A tyrosine, offering both an aromatic ring and a hydroxyl group, sits on a strand near an arginine at this site on the autoproteolytic subunit of translesion error-prone DNA polymerase V from Pseudomonadota. Neighbouring strands and loops complete the surface facing a 72-residue minibinder. All structures and binding outcomes here are computed predictions, not measurements.

Target sequence: MFGHFVPLPDAPRQYLPIDSTKVSAGFPSPAADYVDRSLDINEYLVRNPVSTFFFPVEGDSMEGAEIFDGDILVVDRSIKASHGHIVVAFVNGERLVKRLYHRAGKVALVAENSKYPPLVIHDGNELTVWGVVVGRFKRMV

Starting binder: MKIKKYMLKLYEIDEDGEPEKVTAILFSAETEEEKNKKIKEAYENALKPAKFMVNELGVDLDKIEIKLELLN

Predicted complex (target, then binder):
Amino acid sequence: MFGHFVPLPDAPRQYLPIDSTKVSAGFPSPAADYVDRSLDINEYLVRNPVSTFFFPVEGDSMEGAEIFDGDILVVDRSIKASHGHIVVAFVNGERLVKRLYHRAGKVALVAENSKYPPLVIHDGNELTVWGVVVGRFKRMV
Amino acid sequence: MKIKKYMLKLYEIDEDGEPEKVTAILFSAETEEEKNKKIKEAYENALKPAKFMVNELGVDLDKIEIKLELLN
């Protein structure tokens, strides 16, 4: 069975400082550095807790989207899927993680790794978009 | 020794002329010979989804671009 995790209900909030240091830093903006801003990573990543699920990633089919083996996907079932979204979907009973192509009346699921063939959704195929990938994370140590 | 990382990206050019990435392949190489071999393989692999876009999705060939990018 394809497994997933859910966010803890009523998880304690853990607001930690967010550093506003910029990529092109010569001078930080005085108002933009350590303002009274903090971030709870769970709240940041999980905007709709009752509709959000975590999925571990296995394999290399989404590396072009910088989604790698061992990542955890954040998947929101309340978002309507549209062209360009990365989705968890069922096609003929198989659960897949792919990028949704929906243009000019054509629907396909495309790996972010061109060595994997795209899957065109024709009449007679069943496609159910289970949820939209809104983020990912990985513990590095 | 420095391992260089590359991404070969396949784009569809939309009606506004903006490139939208459809798929890609990531690879690494240590030597120029390895780089050239893997570039050829990556390009051959990208032709399959490019042909799919033309034949199955009806995308005009002149709206498809393939670009190689050095990541490091």
């Amino acid at each position: 069975m394809f497994g997933h995790f859910v966010p803890l209900p009523d998880a304690p909030r853990q607001y930690l400082p967010i550093d506003s240091t910029k990529v092109s830093a010569g001078f930080p903006s005085p108002a933009a550095d350590y303002v009274d801003r903090s971030l709870d990573i769970n709240e940041y990543l999980v905007r709709n807790p009752v509709s959000t699920f975590f999925f571990p990633v296995e394999g290399d089919s989404m590396e072009g989207a910088e989604i790698f083996d061992g990542d955890i996907l954040v998947v929101d079932r309340s978002i309507k899927a549209s062209h360009g979204h990365i989705v968890v979907a069922f096609v003929n009973g198989e659960r897949l993680v792919k990028r949704l192509y929906h243009r000019a009346g054509k629907v396909a699921l495309v790996a972010e790794n061109s060595k994997y063939p795209p899957l065109v959704i024709h009449d007679g195929n069943e496609l159910t978009v289970w949820g939209v990938v809104v983020g990912r994370f990985k513990r590095m140590v | 020794m420095k391992i260089k990382k590359y991404m070969l990206k396949l784009y569809e050019i939309d009606e506004d002329g903006e490139p939208e990435k459809v798929t890609a392949i990531l690879f690494s190489a240590e030597t120029e010979e390895e780089k050239n071999k893997k570039i050829k393989e990556a390009y051959e692999n990208a032709l399959k989804p490019a042909k799919f876009m033309v034949n199955e999705l009806g995308v005009d060939l002149d709206k498809i671009e393939i670009k190689l990018e050095l990541l490091n």

The binder starts with Glu12 and Glu20 paired with target Arg103, its second strand running along a target loop, and its helix resting against target Tyr101, Pro118 and Val120. Each trial alters the current lead, meaning the best binder so far.

## Trial 1: Ala24 and Leu57

According to the prediction, aspartate in place of Ala24 with valine in place of Leu57 makes the binder worse at holding the target. Ala24 forms backbone hydrogen bonds with target Asn113 and Ser114, while Leu57, on the helix, lies against target Tyr101 and Lys106. The variant cannot be placed reliably, but aspartate may disturb the backbone pairing and valine may lack reach.

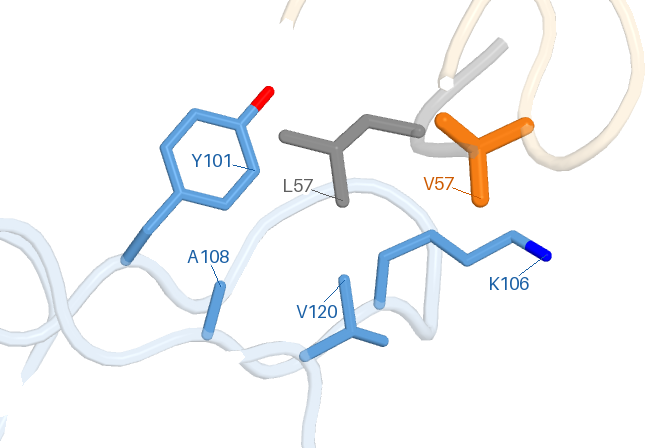
Valine (orange) in place of Leu57 (gray), overlaid on the earlier pose, with target Tyr101, Lys106, Ala108 and Val120 (blue). Each close-up shows one of several predicted models, with close polar atoms joined by dashes; only those that persist from model to model count as bonds in the text.

## Trial 2: Glu12 and Glu20

Aspartate in place of Glu12 with leucine in place of Glu20 appears detrimental to predicted binding. These strand glutamates form salt bridges with target Arg103 and hydrogen-bond to target Tyr101 and His83, respectively. No dependable pose emerges; shortening one acid and removing the other probably weakens this network.

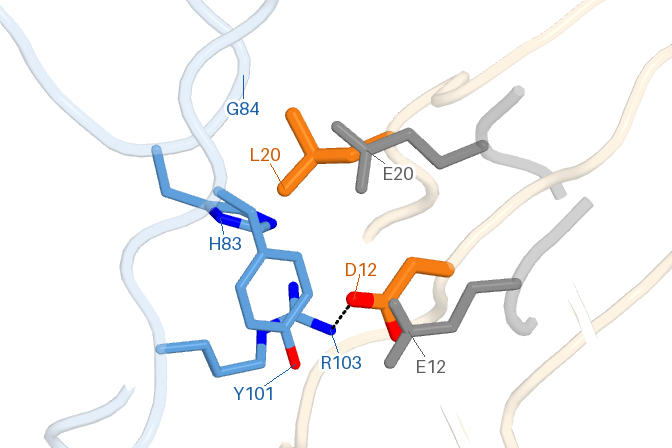
Aspartate in place of Glu12 and leucine in place of Glu20, with target His83, Tyr101 and Arg103.

## Trial 3: Glu12 and Lys21

In the modelling, lysine in place of Glu12 with glutamate in place of Lys21 appears to compromise binding. Lys21 pairs with target Glu112 and hydrogen-bonds to the backbone of target Gly64, though it lies near the target's positive Arg99. The new contacts are uncertain, but each charge reversal could turn a salt bridge into a repulsion.

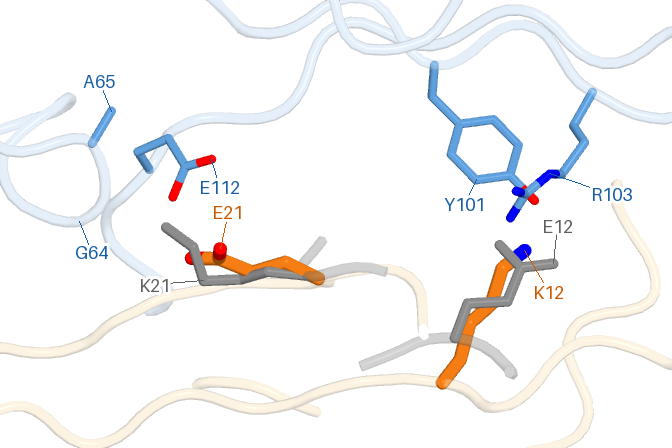
Lysine in place of Glu12 and glutamate in place of Lys21, overlaid on the earlier pose, with target Arg103 and Glu112.

## Trial 4: Glu20 and Glu56

With tyrosine in place of Glu20 and lysine in place of Glu56, the binder is expected to bind less readily. Tyrosine cannot keep the salt bridge to target Arg103. Glu56, on the helix, only grazes target Lys106, Val120 and His122, and a positive charge there might be repelled by that lysine. The variant's position is too uncertain to tell.

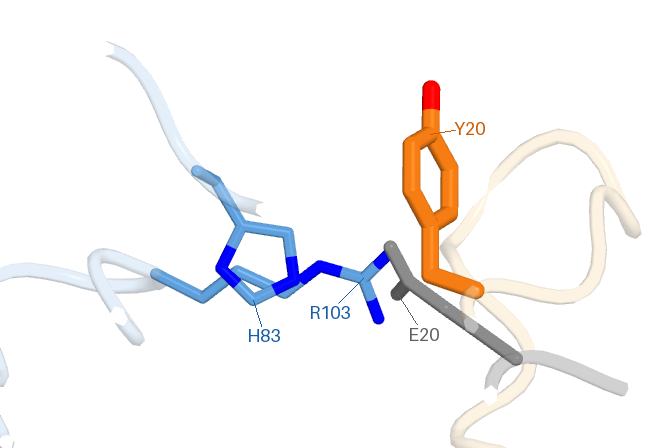
Tyrosine in place of Glu20, with target His83 and Arg103.

## Trial 5: Glu12 and Phe52

With lysine in place of Glu12 and tyrosine in place of Phe52, the modelled interface is plausibly less stable. Phe52 sits on the helix against the target's nonpolar Pro118 and Val120, where a hydroxyl could be costly to bury. No clear pose results, and reversing the charge beside target Arg103 might explain the loss by itself.

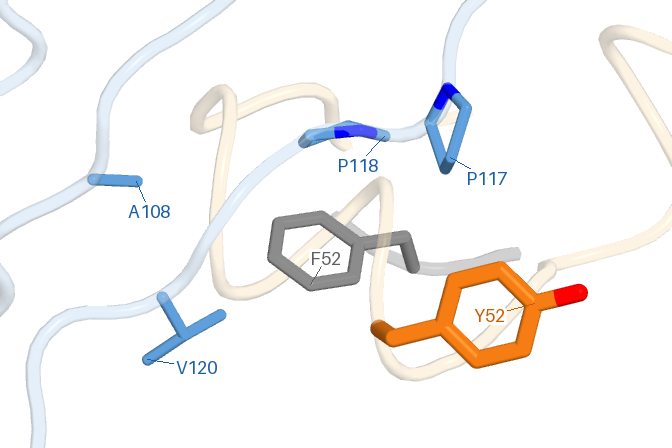
Tyrosine in place of Phe52, overlaid on the earlier pose, with target Pro118 and Val120.

## Trial 6: Glu20 and Phe52

Aspartate in place of Glu20 with serine in place of Phe52 is predicted to loosen the binder's hold. The new arrangement is unresolved. Aspartate keeps the charge but may fall short of target His83 and Arg103, while small, polar serine would cover little of target Pro118 and Val120.

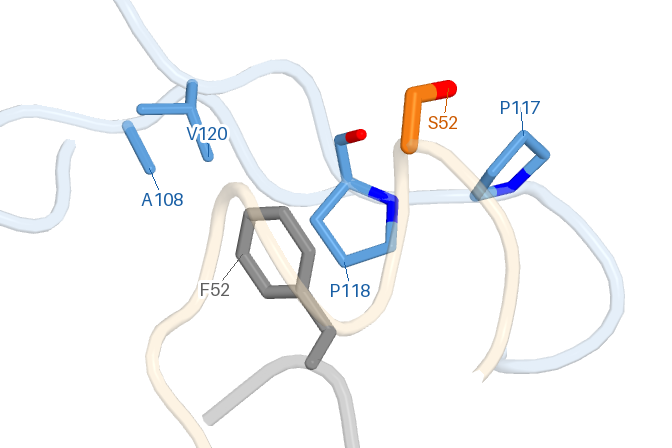
Serine in place of Phe52, overlaid on the earlier pose, with target Pro118 and Val120.

## Trial 7: Glu56 and Leu57

Glutamine in place of Glu56 with asparagine in place of Leu57 appears harmful to computed binding. Leucine offers a nonpolar surface to the ring of target Tyr101, which a short amide would probably match poorly. Glutamine also removes a negative charge near target Lys106. There is no trustworthy pose to support either reading.

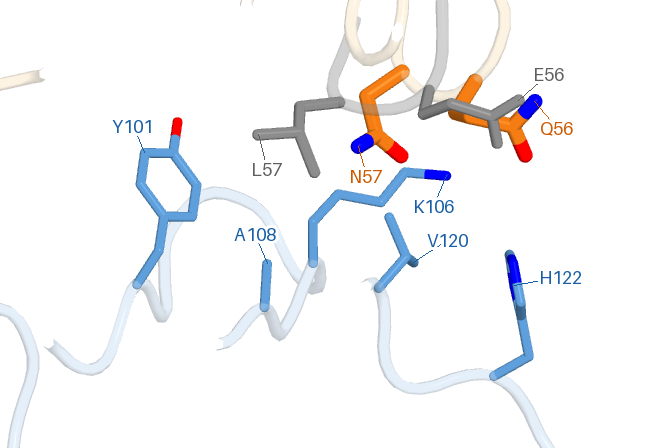
Glutamine in place of Glu56 and asparagine in place of Leu57, overlaid on the earlier pose, with target Tyr101, Lys106 and His122.

## Trial 8: Glu12 and Leu57

As computed, methionine in place of Glu12 with phenylalanine in place of Leu57 appears to impair binding. Methionine lacks the carboxylate that engages target Tyr101 and Arg103, and a rigid ring may fit badly in leucine's space, though the variant's contacts are unknown. The starting design remains the current lead.

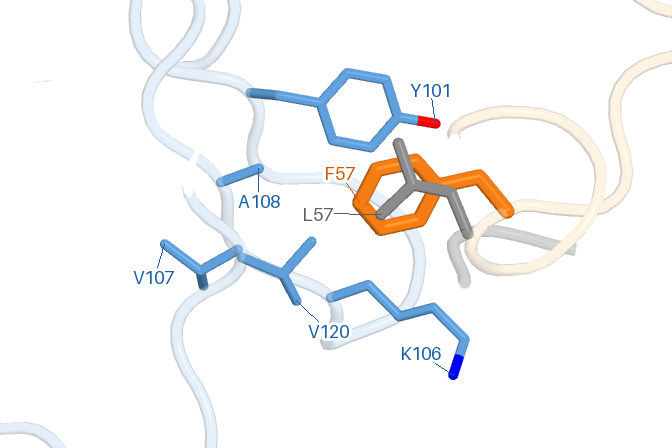
Phenylalanine in place of Leu57, with target Tyr101, Lys106 and Val120.

## Trial 9: Val22 and Phe52

With isoleucine in place of Val22 and leucine in place of Phe52, the binder is predicted to bind more readily. Val22, on the second strand, only brushes target Val110, Ala111 and Glu112, whereas the larger isoleucine meets target Tyr101. Leucine keeps the contacts with target Pro118 and Val120, so a ring seems unnecessary there. Either substitution could be responsible, and both are carried forward.

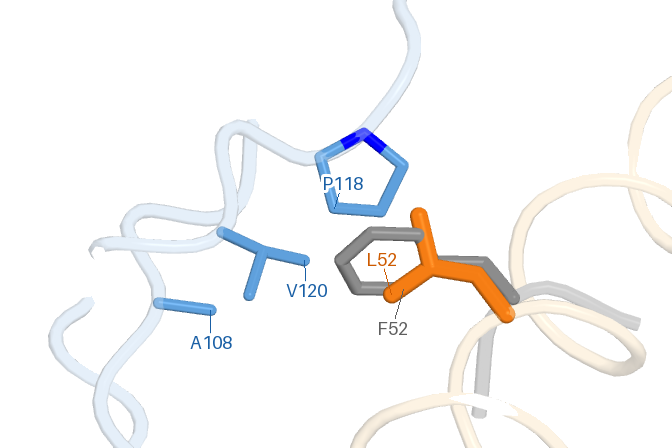
Leucine in place of Phe52, with target Ala108, Pro118 and Val120.

## Trial 10: Glu20 and Glu56

With aspartate in place of Glu20 and glycine in place of Glu56, the predicted interface is plausibly far less stable. Glu20 rests on and hydrogen-bonds to target His83 while pairing with target Arg103. The variant has no convincing placement; a shorter acid may strain these contacts, and glycine tends to destabilize helices.

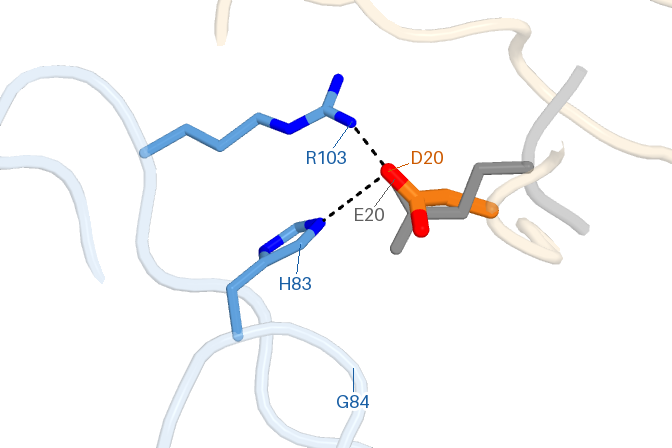
Aspartate in place of Glu20, with target His83, Gly84 and Arg103.

## Trial 11: Lys48 and Glu56

According to the prediction, glutamine in place of Lys48 with proline in place of Glu56 makes the binder much worse at holding the target. Contacts do not explain this: Lys48 has no lasting ones, Glu56 has only faint ones, and the variant's are undetermined. Proline, which lacks a backbone amide hydrogen, may distort the helix beside the binder's Leu57.

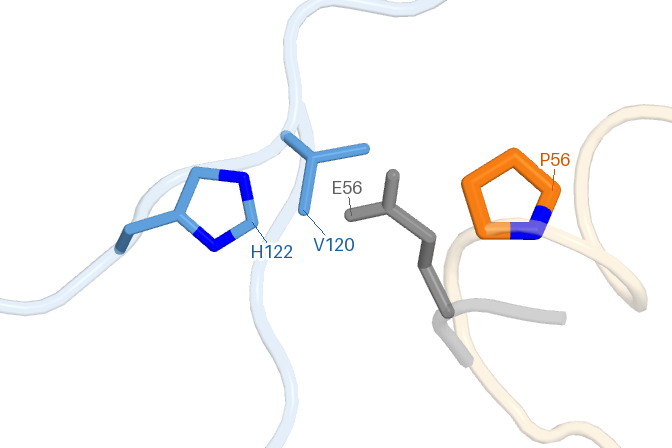
Proline in place of Glu56, with target Val120 and His122.

## Trial 12: Thr23 and Asn45

Leucine in place of Thr23 with aspartate in place of Asn45 appears detrimental to modelled binding. Thr23 hydrogen-bonds to the target backbone at Ala111 and Asn113, and Asn45, on the helix, leans on target Lys115. Losing threonine's hydroxyl is a plausible cause, but without a reliable pose the part played by aspartate stays open.

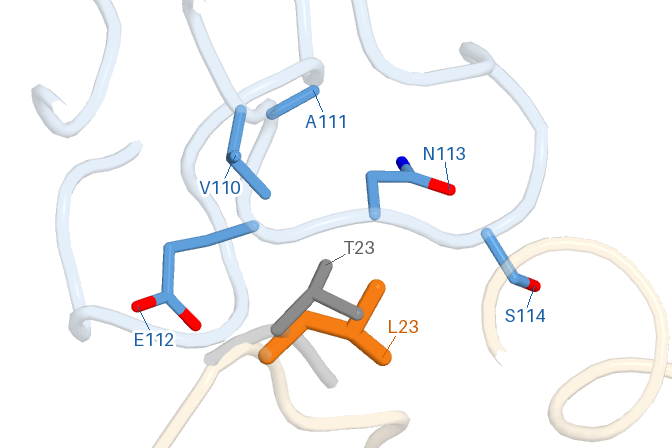
Leucine in place of Thr23, with target Ala111, Asn113 and Ser114.

## Trial 13: Ala24 and Leu52

In the modelling, leucine in place of Ala24 with glutamine in place of Leu52 appears to compromise binding severely. The new geometry is uncertain. A bulky side chain may crowd the spot where the binder and target backbones meet, and glutamine would bring a polar group to target Pro118 and Val120.

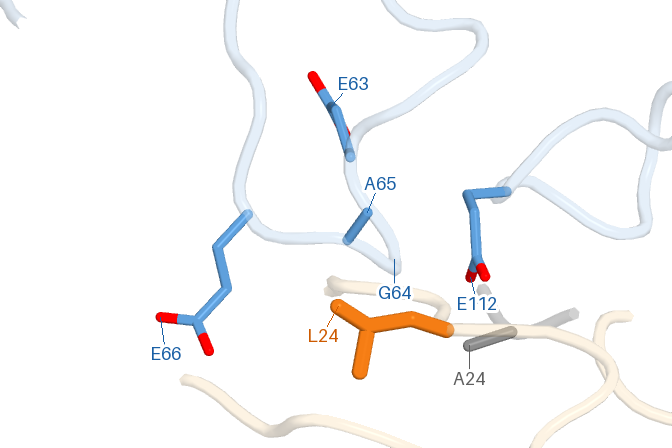
Leucine in place of Ala24, overlaid on the earlier pose, with target Gly64, Glu66 and Glu112.

## Trial 14: Asp14 and Ala24

With asparagine in place of Asp14 and glycine in place of Ala24, the binder is expected to bind far more readily. Position 14, on the first strand, only skims target Arg103 before and after. Position 24 trades its backbone bonds with target Asn113 and Ser114 for a backbone hydrogen bond to target Glu112. Meanwhile, the binder's Met53 gains contact with target Tyr101 as its Ile22 loses it. Glycine may let the binder settle differently, although its effect is not isolated. Both substitutions join the current lead.

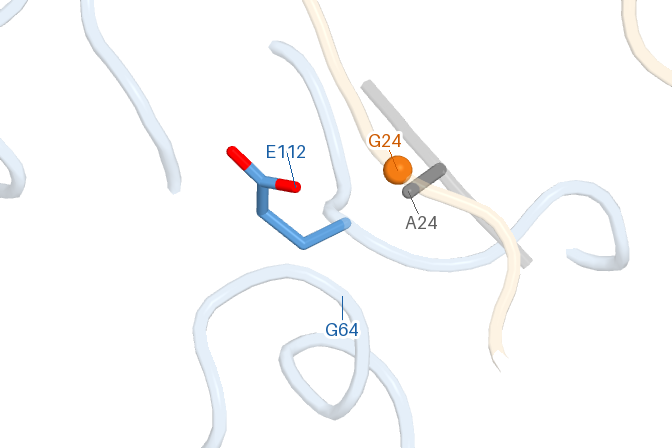
Glycine in place of Ala24, with target Gly64 and Glu112.

## Trial 15: Pro49 and Leu57

With isoleucine in place of Pro49 and methionine in place of Leu57, the computed interface is plausibly much more stable. Isoleucine keeps proline's contact with target Pro118 and adds target Ser114, to which the binder's Asn45 now hydrogen-bonds. Methionine retains the target contacts leucine has in the current lead, Tyr101, Lys106, Ala108 and Val120, and also reaches Val107. A more regular helix and a longer, flexible side chain may both help. Both substitutions are kept.

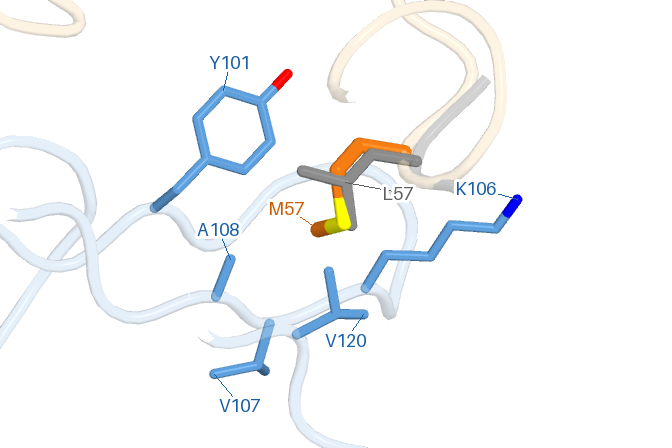
Methionine in place of Leu57, with target Tyr101, Lys106, Val107, Ala108 and Val120.

## Trial 16: Lys21 and Met53

Glutamate in place of Lys21 with valine in place of Met53 is predicted to leave the binder far worse at holding the target. Glutamate gains a salt bridge with target Arg99 but faces the like charge of target Glu112, lysine's former partner. It also loses the hydrogen bond to target Gly64, whose backbone the binder's Lys9 now engages. Valine still touches target Tyr101 but no longer target Pro118. The losses seem to outweigh the gains, and neither substitution is kept.

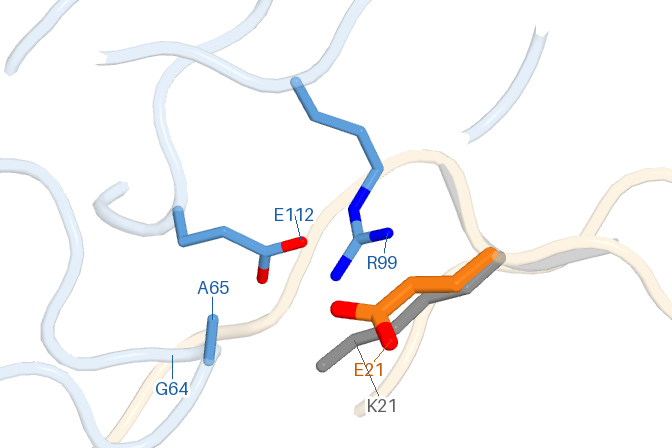
Glutamate in place of Lys21, with target Gly64, Arg99 and Glu112.

## What the target wants

The best design comes from trial 15 and is predicted to bind far better than the start. It carries Asn14, Ile22, Gly24, Ile49, Leu52 and Met57.

Final binder: MKIKKYMLKLYEINEDGEPEKITGILFSAETEEEKNKKIKEAYENALKIAKLMVNEMGVDLDKIEIKLELLN

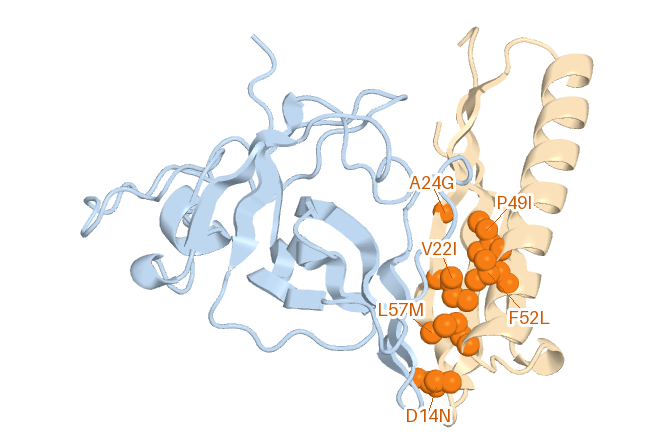
The whole final complex, with the target pale blue, the binder pale orange and side chains that differ from the start as orange spheres.

Because substitutions come in pairs, preferences at single positions are inferences. On the binder's strands, the predictions favor matched polar groups: full-length glutamates at 12 and 20 for target Arg103, Tyr101 and His83, lysine at 21 for target Glu112 and Gly64, and threonine at 23 with glycine at 24 along the target loop. Binder Met7, Ile25 and Leu26 add packing, as does Val59 in a loop, but these are untested.

On the helix, the predictions favor nonpolar, nonaromatic side chains: isoleucine at 49 and leucine at 52 against target Pro118, and methionines at 53 and 57 against target Tyr101. Binder Asn45 hydrogen-bonds to target Ser114, and binder Glu56 rests on target Val120. The predictions argue against shortening or removing the acids at 12 and 20, reversing the charge at 12 or 21, adding bulk or charge at 24, putting polar groups at 52 or 57, and placing helix breakers at 56.